# Nanobody interface with a Sutterella winged helix-turn-helix domain-containing protein

Target sequence: MVDSRPIHLTGTEFKVLATLMRHKDKVLSHEYLLRTVWGPEYVGETHYVRVVIARLRQKLKEVGFNAELIRAVSGIGYVMETAVAKGEPIS

Starting nanobody, numbered sequentially along the chain: QVQLVESGGGLVQAGGSLRLSCTASGYPIRYLNLAWYRQAPGKERELVAAIDTDGDTDYADSVKGRFTISRDNTKNTVSLQMDSLKPEDTAVYYCNALLFNRRSFTIQRFWGQGTQVTVSS

Predicted starting complex, target first:
């Protein structure tokens, strides 16, 4: 197995991922993510979150991470589950 | 550049114990998620144990209660204590690190070269 090349994230992608990792196994609402990453003036703009999550999942998959580590909770938000029996560590 | 070097593999009788060690250089492990993987002949590489920066651990079901992962941030090492070894544990064991770089907005994985563990019946 060879080391992966670095995955480059946008600042927004990085902040979303870091926020999810900080609160692993906790469901973070669309509103919380918007306020935390984009700012309070973006509350209600849930499509920004969906786009960023989709891009994160694709980038994580490209380097061998399980894309199911970030799970959607319908109508509520997203959670990063600890990838216990199947997973790979993320910091 | 993070470099990982494993040690501690070898031949052991079933029921015995081994302790694997992985020393990192080039980066402090306190900022890394660390794991041990293994690959047996004819099988895919699988996660054995993981330990994150907070010290939270995770284990494959097949090794729970027998294997213990630990980290020593002052010695820059991660270890895997393997007790009650079975022939099914025979594999090459790999150290793995995940670097999350806040300055460059990058994620990168590093692998050691592996150490052979052979458990005879």
């Amino acid at each position: 197995m060879v080391d992966s090349r670095p995955i480059h994230l946008t600042g927004t992608e990085f902040k979303v991922l870091a926020t999810l990792m900080r609160h692993k196994d906790k469901v973070l609402s669309h509103e919380y993510l918007l306020r935390t990453v984009w700012g309070p003036e973006y509350v209600g703009e849930t499509h920004y979150v969906r786009v960023v999550i989709a891009r994160l999942r694709q980038k994580l998959k490209e380097v061998g991470f399980n894309a199911e580590l970030i799970r959607a909770v319908s109508g509520i938000g997203y959670v990063m589950e600890t990838a216990v029996a199947k997973g790979e560590p993320i910091s | 550049q993070v470099q990982l070097v494993e040690s501690g593999g070898g031949l052991v009788q079933a029921g015995g114990s081994l302790r694997l060690s992985c020393t990192a250089s080039g980066y402090p492990i306190r900022y890394l998620n660390l794991a041990w993987y293994r690959q047996a002949p004819g099988k895919e590489r699988e996660l054995v144990a993981a330990i994150d920066t907070d010290g939270d651990t995770d284990y494959a079901d097949s090794v729970k209660g027998r294997f213990t992962i630990s980290r020593d941030n002052t010695k820059n090492t991660v270890s895997l204590q393997m007790d009650s070894l079975k022939p099914e544990d025979t594999a090459v064991y790999y150290c793995n690190a995940l670097l999350f770089n806040r300055r460059s907005f990058t994620i990168q994985r590093f692998w050691g070269q592996g150490t052979q563990v052979t458990v005879s019946s």

All structures and outcomes here are computed, not measured, and each judgment rests on the predicted binding interface.

## CDR1, CDR2 and CDR3

Design 1 changes the nanobody's N to D at position 33 and D to N at position 56, and comes out far behind the start in the prediction. Originally N33 has no stable target contact and D56 only grazes target K24, so the contacts do not explain the loss. The variant cannot be placed reliably.

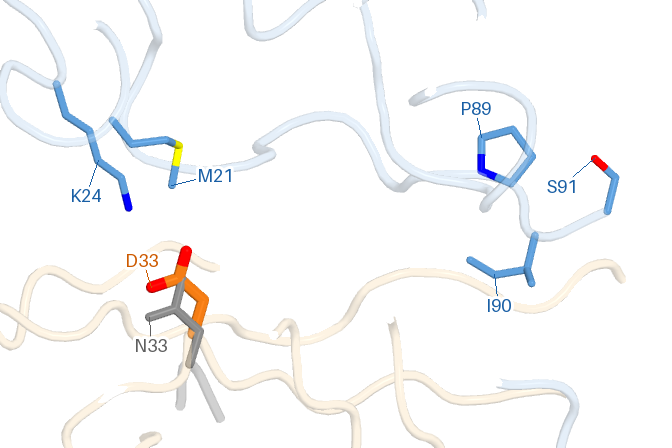
N to D at position 33 near target M21 and K24, with the old side chain gray, the new one orange and target residues blue. Here and below, any dashes link polar atoms that lie close in one sampled model; the discussion ignores those that don't recur across predictions.

Design 2 combines D to N at position 56, L to P at 98 and F to L at 100. The calculation strongly disfavors it and finds no dependable pose. Binder L98 originally rests against target F65, and F100 against target F14, L17 and M21. Proline may distort the CDR3 backbone that presents these side chains.

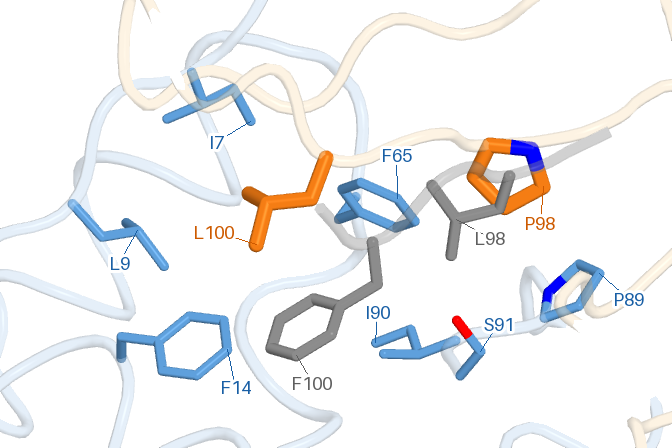
L to P at 98 and F to L at 100, overlaid on the earlier pose near target L9, F14 and F65.

Design 3, with I to E at position 107 and R to S at 109, is far inferior by the score. The original residues make backbone hydrogen bonds to target I7 and S4 while covering target L9 and F65. The new pose is uncertain, but a carboxylate and a short serine seem poor covers for nonpolar surface.

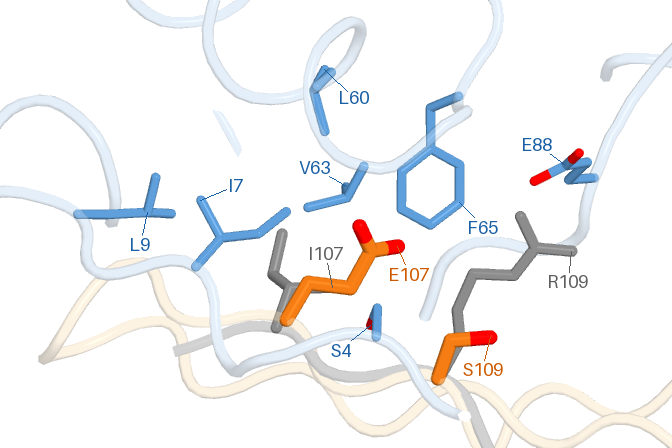
I to E at 107 and R to S at 109, overlaid on the earlier pose near target S4, L9 and F65.

Design 4 makes L to K at position 98, R to T at 102 and F to W at 110, a set predicted to be very harmful. The replaced residues touch target F65, F14 and D3, respectively. No reliable pose emerges, though a charge beside F65 is one plausible cost.

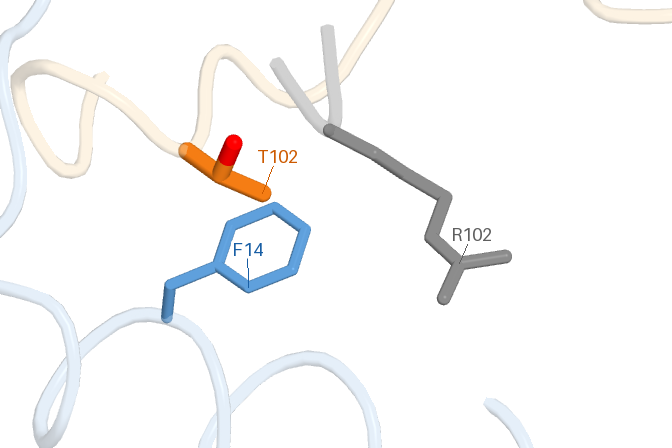
R to T at 102, overlaid on the earlier pose beside target F14.

With D to M at position 58 and Q to Y at 108, design 5 comes out behind, its placement unresolved. Binder D58 only brushes target A83 and V84, whereas Q108 lies against target P6 and hydrogen-bonds to the S4 backbone. Tyrosine may be unable to reproduce that bond.

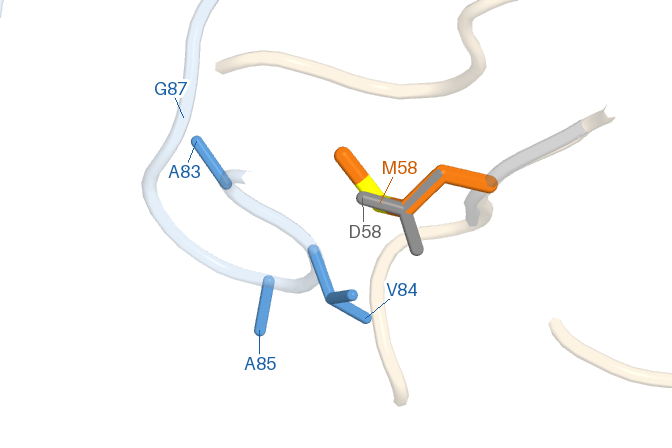
D to M at 58, overlaid on the earlier pose near target A83 and V84.

## CDR3 at target D3 and the F14 patch

Design 6 introduces S to T at position 104 and F to H at 110, and is favored by the calculation. Binder T104, like serine, hardly reaches target H8. H110 keeps the contact with target D3 and adds a hydrogen bond, which may contribute. Elsewhere, binder D54 gains a salt bridge with target K24, D52 meets target V84, and F100 trades target F14 for F65. This becomes the best design so far.

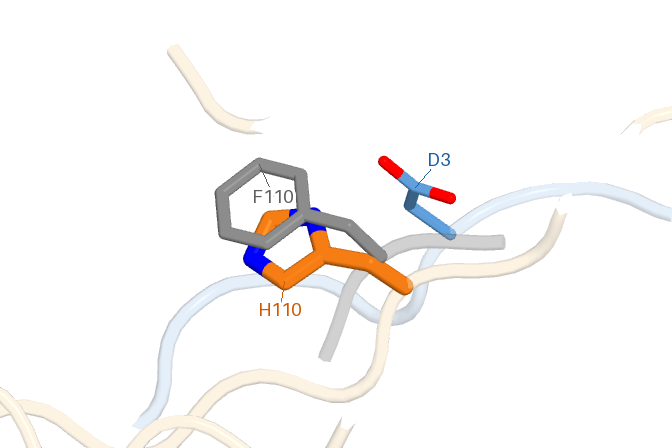
F to H at 110 beside target D3.

Design 7 carries D to S at position 58, F to I at 100 and R to K at 109. It is inferior by the score and lacks a trustworthy pose. In design 6, binder D58 bonds to the target G87 backbone and F100 covers target L17, M21 and F65. R109 bonds to the target backbone at V63 and G64 and forms a salt bridge with E88. Lysine keeps the charge but probably cannot match arginine's spread of hydrogen bond donors.

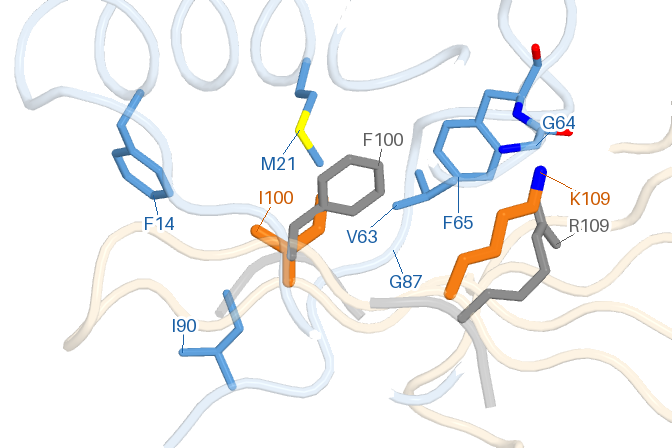
R to K at 109 and F to I at 100 near target M21, V63, G64 and F65.

In design 8, N to D at position 101 and F to Q at 105 are together predicted to be very harmful. Binder N101 only skims target F14, but F105 lies against target G11 and F14 and pairs its backbone with L9. Losing the ring may matter, although the variant's placement is uncertain.

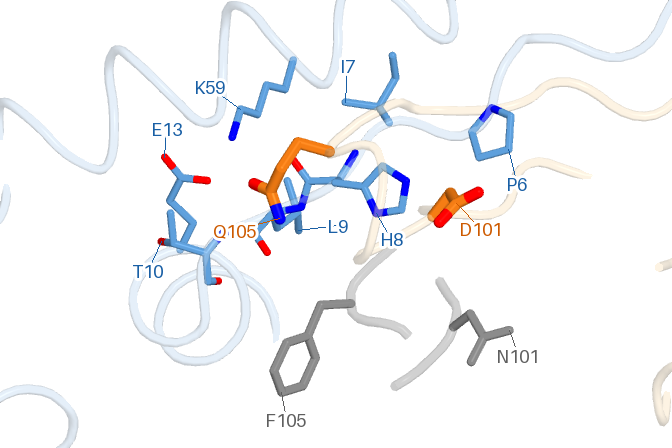
F to Q at 105 and N to D at 101, overlaid on the earlier pose near target H8, L9 and T10.

Design 9 makes F to L at position 100 and H to F at 110, and comes out far ahead in the prediction. The pose shifts: binder L100 touches target F14, L17 and M21, leaving F65, and framework L47 reaches target A83. F110 still meets target D3, without the hydrogen bond. Binder D54 loses its salt bridge, and D58 approaches the like charge of target D25, so the contacts only partly explain the gain. Flexible leucine may fit the nonpolar patch better, suggesting that design 2 suffered from its other substitutions. Design 9 is now the best design so far.

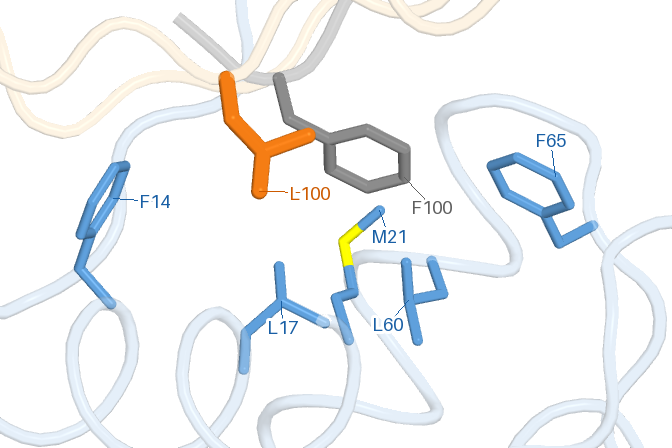
F to L at 100 among target F14, L17, M21 and F65.

## CDR3 at target S4 and the surrounding nonpolar surface

Design 10, with F to R at position 105 and Q to E at 108, is strongly disfavored. Binder R105 retains the contacts with target L9, G11 and F14, perhaps at the cost of putting a charge on nonpolar surface. E108 loses the hydrogen bond to the target S4 backbone, plausibly because a carboxylate cannot donate one. Binder R109 also loses its backbone pairing with S4.

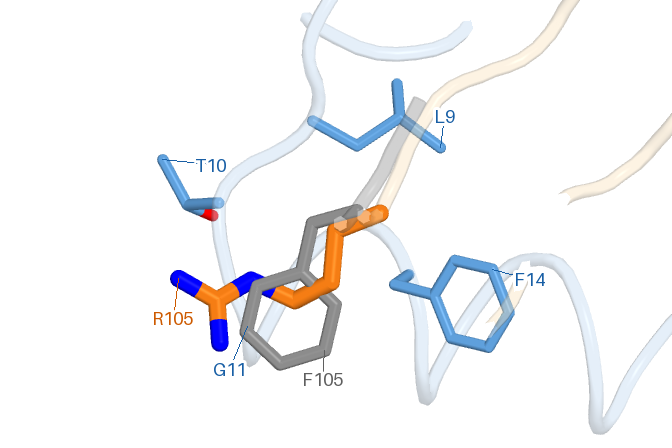
F to R at 105 near target L9, G11 and F14.

Design 11 changes L to F at position 98 and R to G at 109, and is inferior to design 9 by the score. Binder F98 reaches beyond target F65 to M21 and L60. G109, however, loses the hydrogen bonds to target S4 and G64 and only grazes V63 and F65. That loss seems to outweigh the added packing.

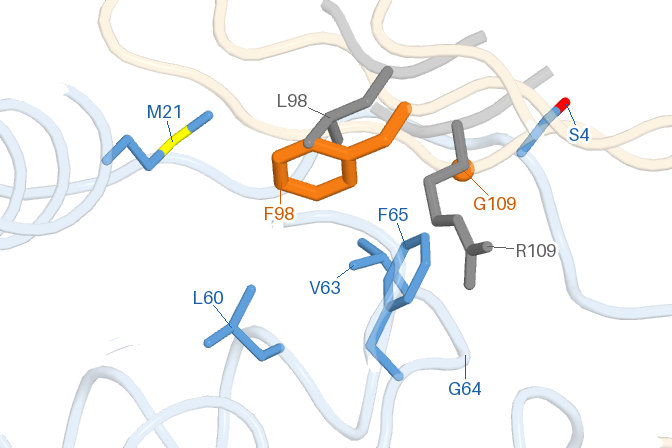
L to F at 98 and R to G at 109 near target S4, M21, L60 and F65.

Design 12 pairs L to F at position 100 with R to M at 102 and falls far behind, with no credible placement. Both replaced residues touch target F14. Methionine removes a like charge near target R22, but any relief is apparently outweighed, perhaps by poorer packing around F14.

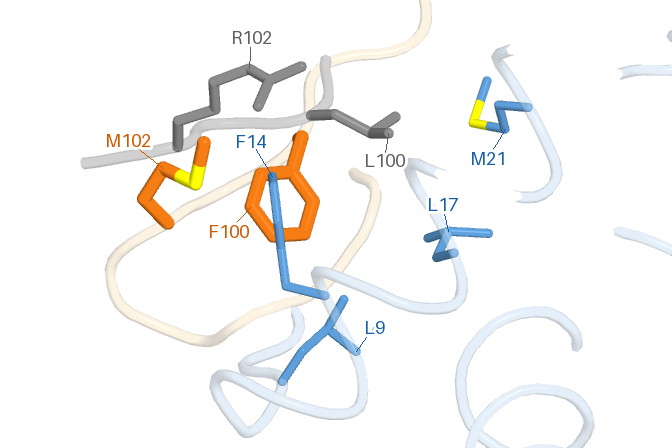
L to F at 100 and R to M at 102, overlaid on the earlier pose near target F14, L17 and M21.

The calculation strongly disfavors design 13, which has A to K at position 50, F to D at 105 and R to V at 109. Binder A50 is only marginally in contact with target A83. Aspartate removes the ring beside target F14, and valine's side chain cannot bond to target G64. Either could matter, but the pose is unresolved.

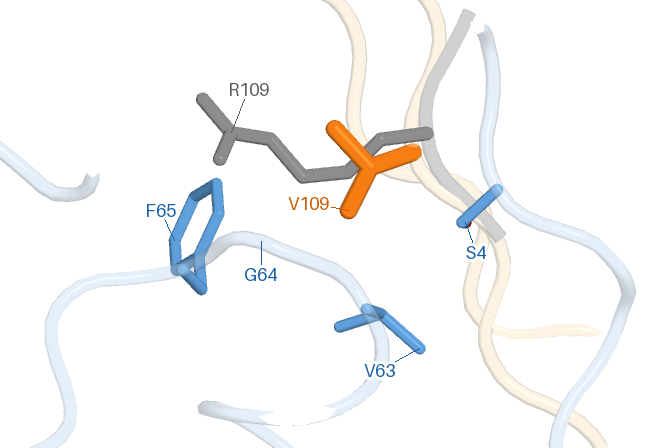
R to V at 109 near target S4, V63, G64 and F65.

Design 14, with I to Q at position 107 and R to F at 109, is also far inferior, and its pose is unreliable. Both original residues lie against target V63. The substitutions make one position polar and strip the other of side-chain donors, probably mismatching both.

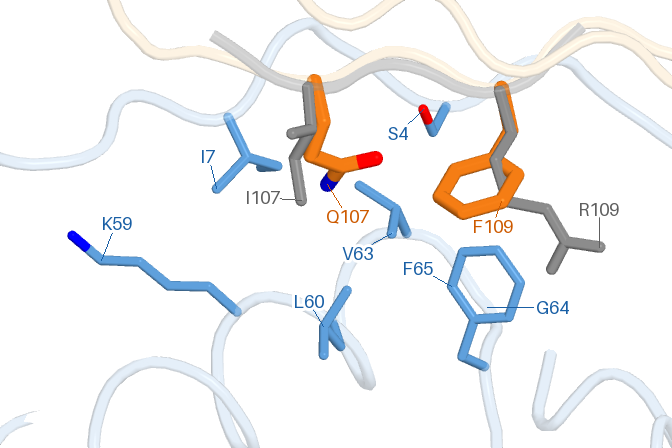
I to Q at 107 and R to F at 109, overlaid on the earlier pose near target I7, V63 and G64.

## The target strand I7 to L9 and its flanks

Design 15 makes F to W at position 105, T to V at 106 and I to L at 107, which together are predicted to be helpful. Binder W105 adds packing against target L9 and T10 while keeping G11 and F14. V106 keeps target P6 and H8 but leaves I7. L107 extends from target V63 to L9, L17 and L60, and the backbone bonds to I7 and L9 persist. Fuller nonpolar coverage probably helps, though no substitution can be credited alone. This is the new best design so far.

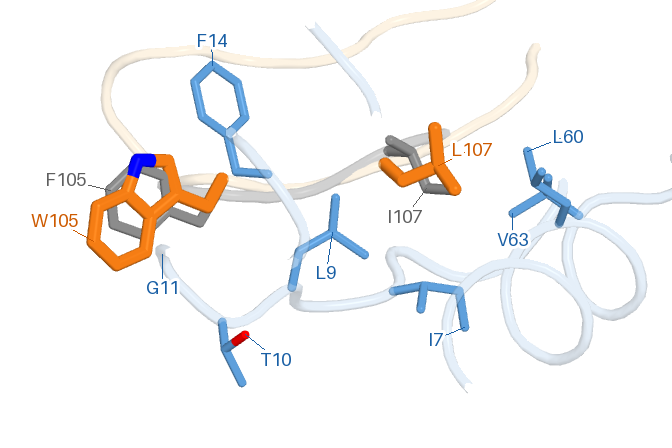
F to W at 105 and I to L at 107 near target L9, T10, F14, L60 and V63.

Design 16, with L to I at position 98 and F to D at 110, comes out far behind and cannot be positioned confidently. Binder L98 had touched target F65, and F110 target D3. Aspartate may repel D3, and isoleucine's branching may fit F65 less well.

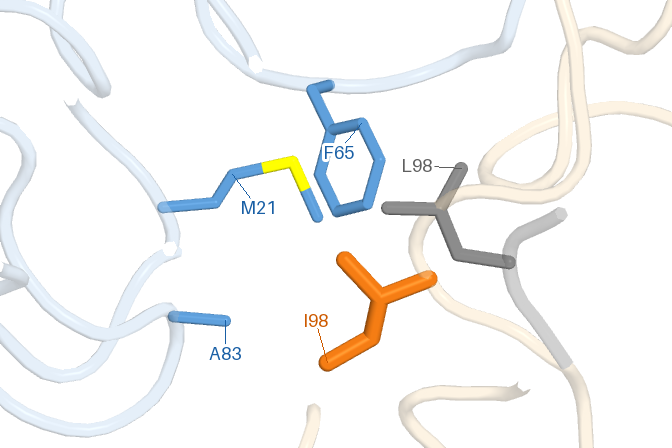
L to I at 98, overlaid on the earlier pose near target M21 and F65.

For design 17, R to Y at position 102 and Q to G at 108 are predicted to be very harmful. Binder R102 had rested on target F14. Glycine removes the side chain that lay along target R5 and P6 and bonded to S4, a possible cause, though the new pose is uncertain.

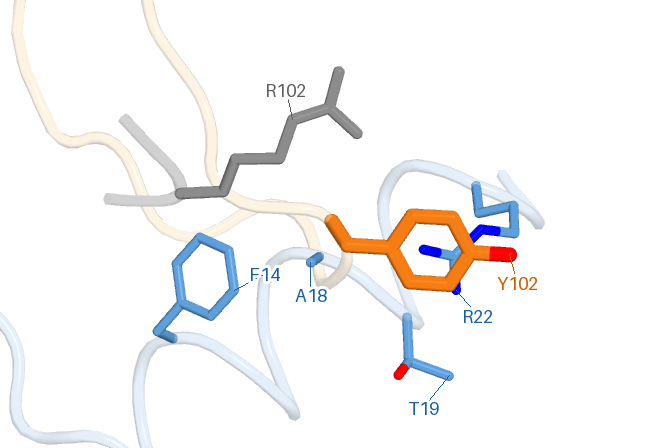
R to Y at 102, overlaid on the earlier pose near target F14 and R22.

Design 18 combines L to F at position 107, Q to S at 108 and F to V at 110, and is far inferior by the score. No dependable pose results. Phenylalanine may crowd the space among target L9, L17, L60 and V63, while the smaller residues probably cover less of target P6 and D3.

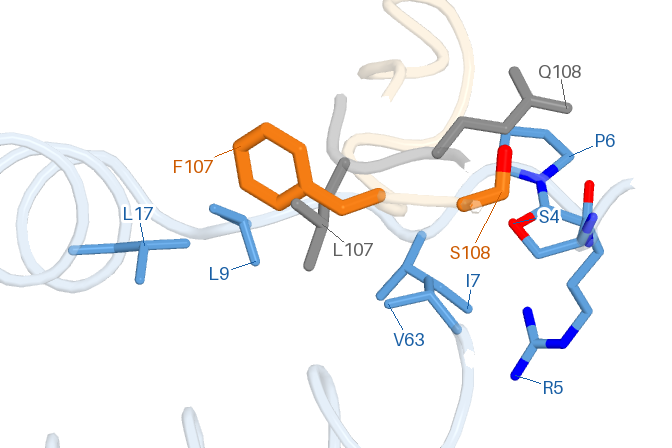
L to F at 107 and Q to S at 108, overlaid on the earlier pose near target P6, L9, L17 and V63.

## The whole interface

Design 15 is the best overall, far ahead of the start and with a confidently predicted interface. It carries L100, T104, W105, V106 and L107, with position 110 back at F.

Final sequence: QVQLVESGGGLVQAGGSLRLSCTASGYPIRYLNLAWYRQAPGKERELVAAIDTDGDTDYADSVKGRFTISRDNTKNTVSLQMDSLKPEDTAVYYCNALLLNRRTWVLQRFWGQGTQVTVSS

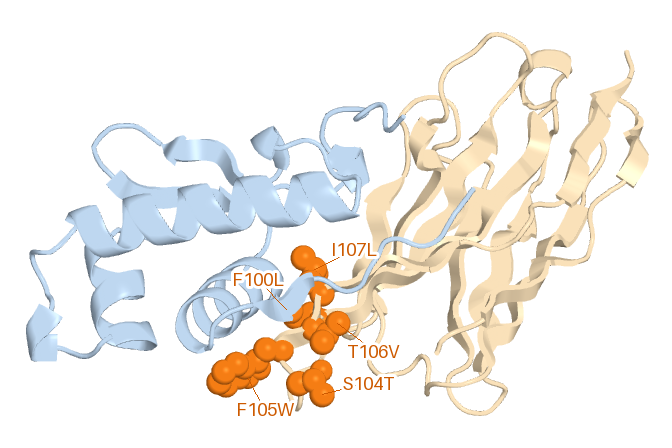
The final complex, with the target pale blue, the binder pale orange and side chains that differ from the start as orange spheres.

The predictions favor a CDR3 whose backbone pairs with target L9, I7 and S4 through binder positions 105, 107 and 109. They favor an aromatic residue at 105 and leucines at 100 and 107, covering the nonpolar surface around target L9, F14 and L17. Binder Q108 and R109 supply hydrogen bonds to the target backbone, while L98 and R102 rest on target F65 and F14. Position 110 accommodates F or H beside target D3, and binder D52 and D56 form salt bridges with target K24.

The calculation disfavors designs with polar or charged residues at 105 or 107, aspartate at 110, or any tested replacement of L98, R102, Q108 or R109. Because substitutions always come in groups, these position-by-position preferences remain inferences.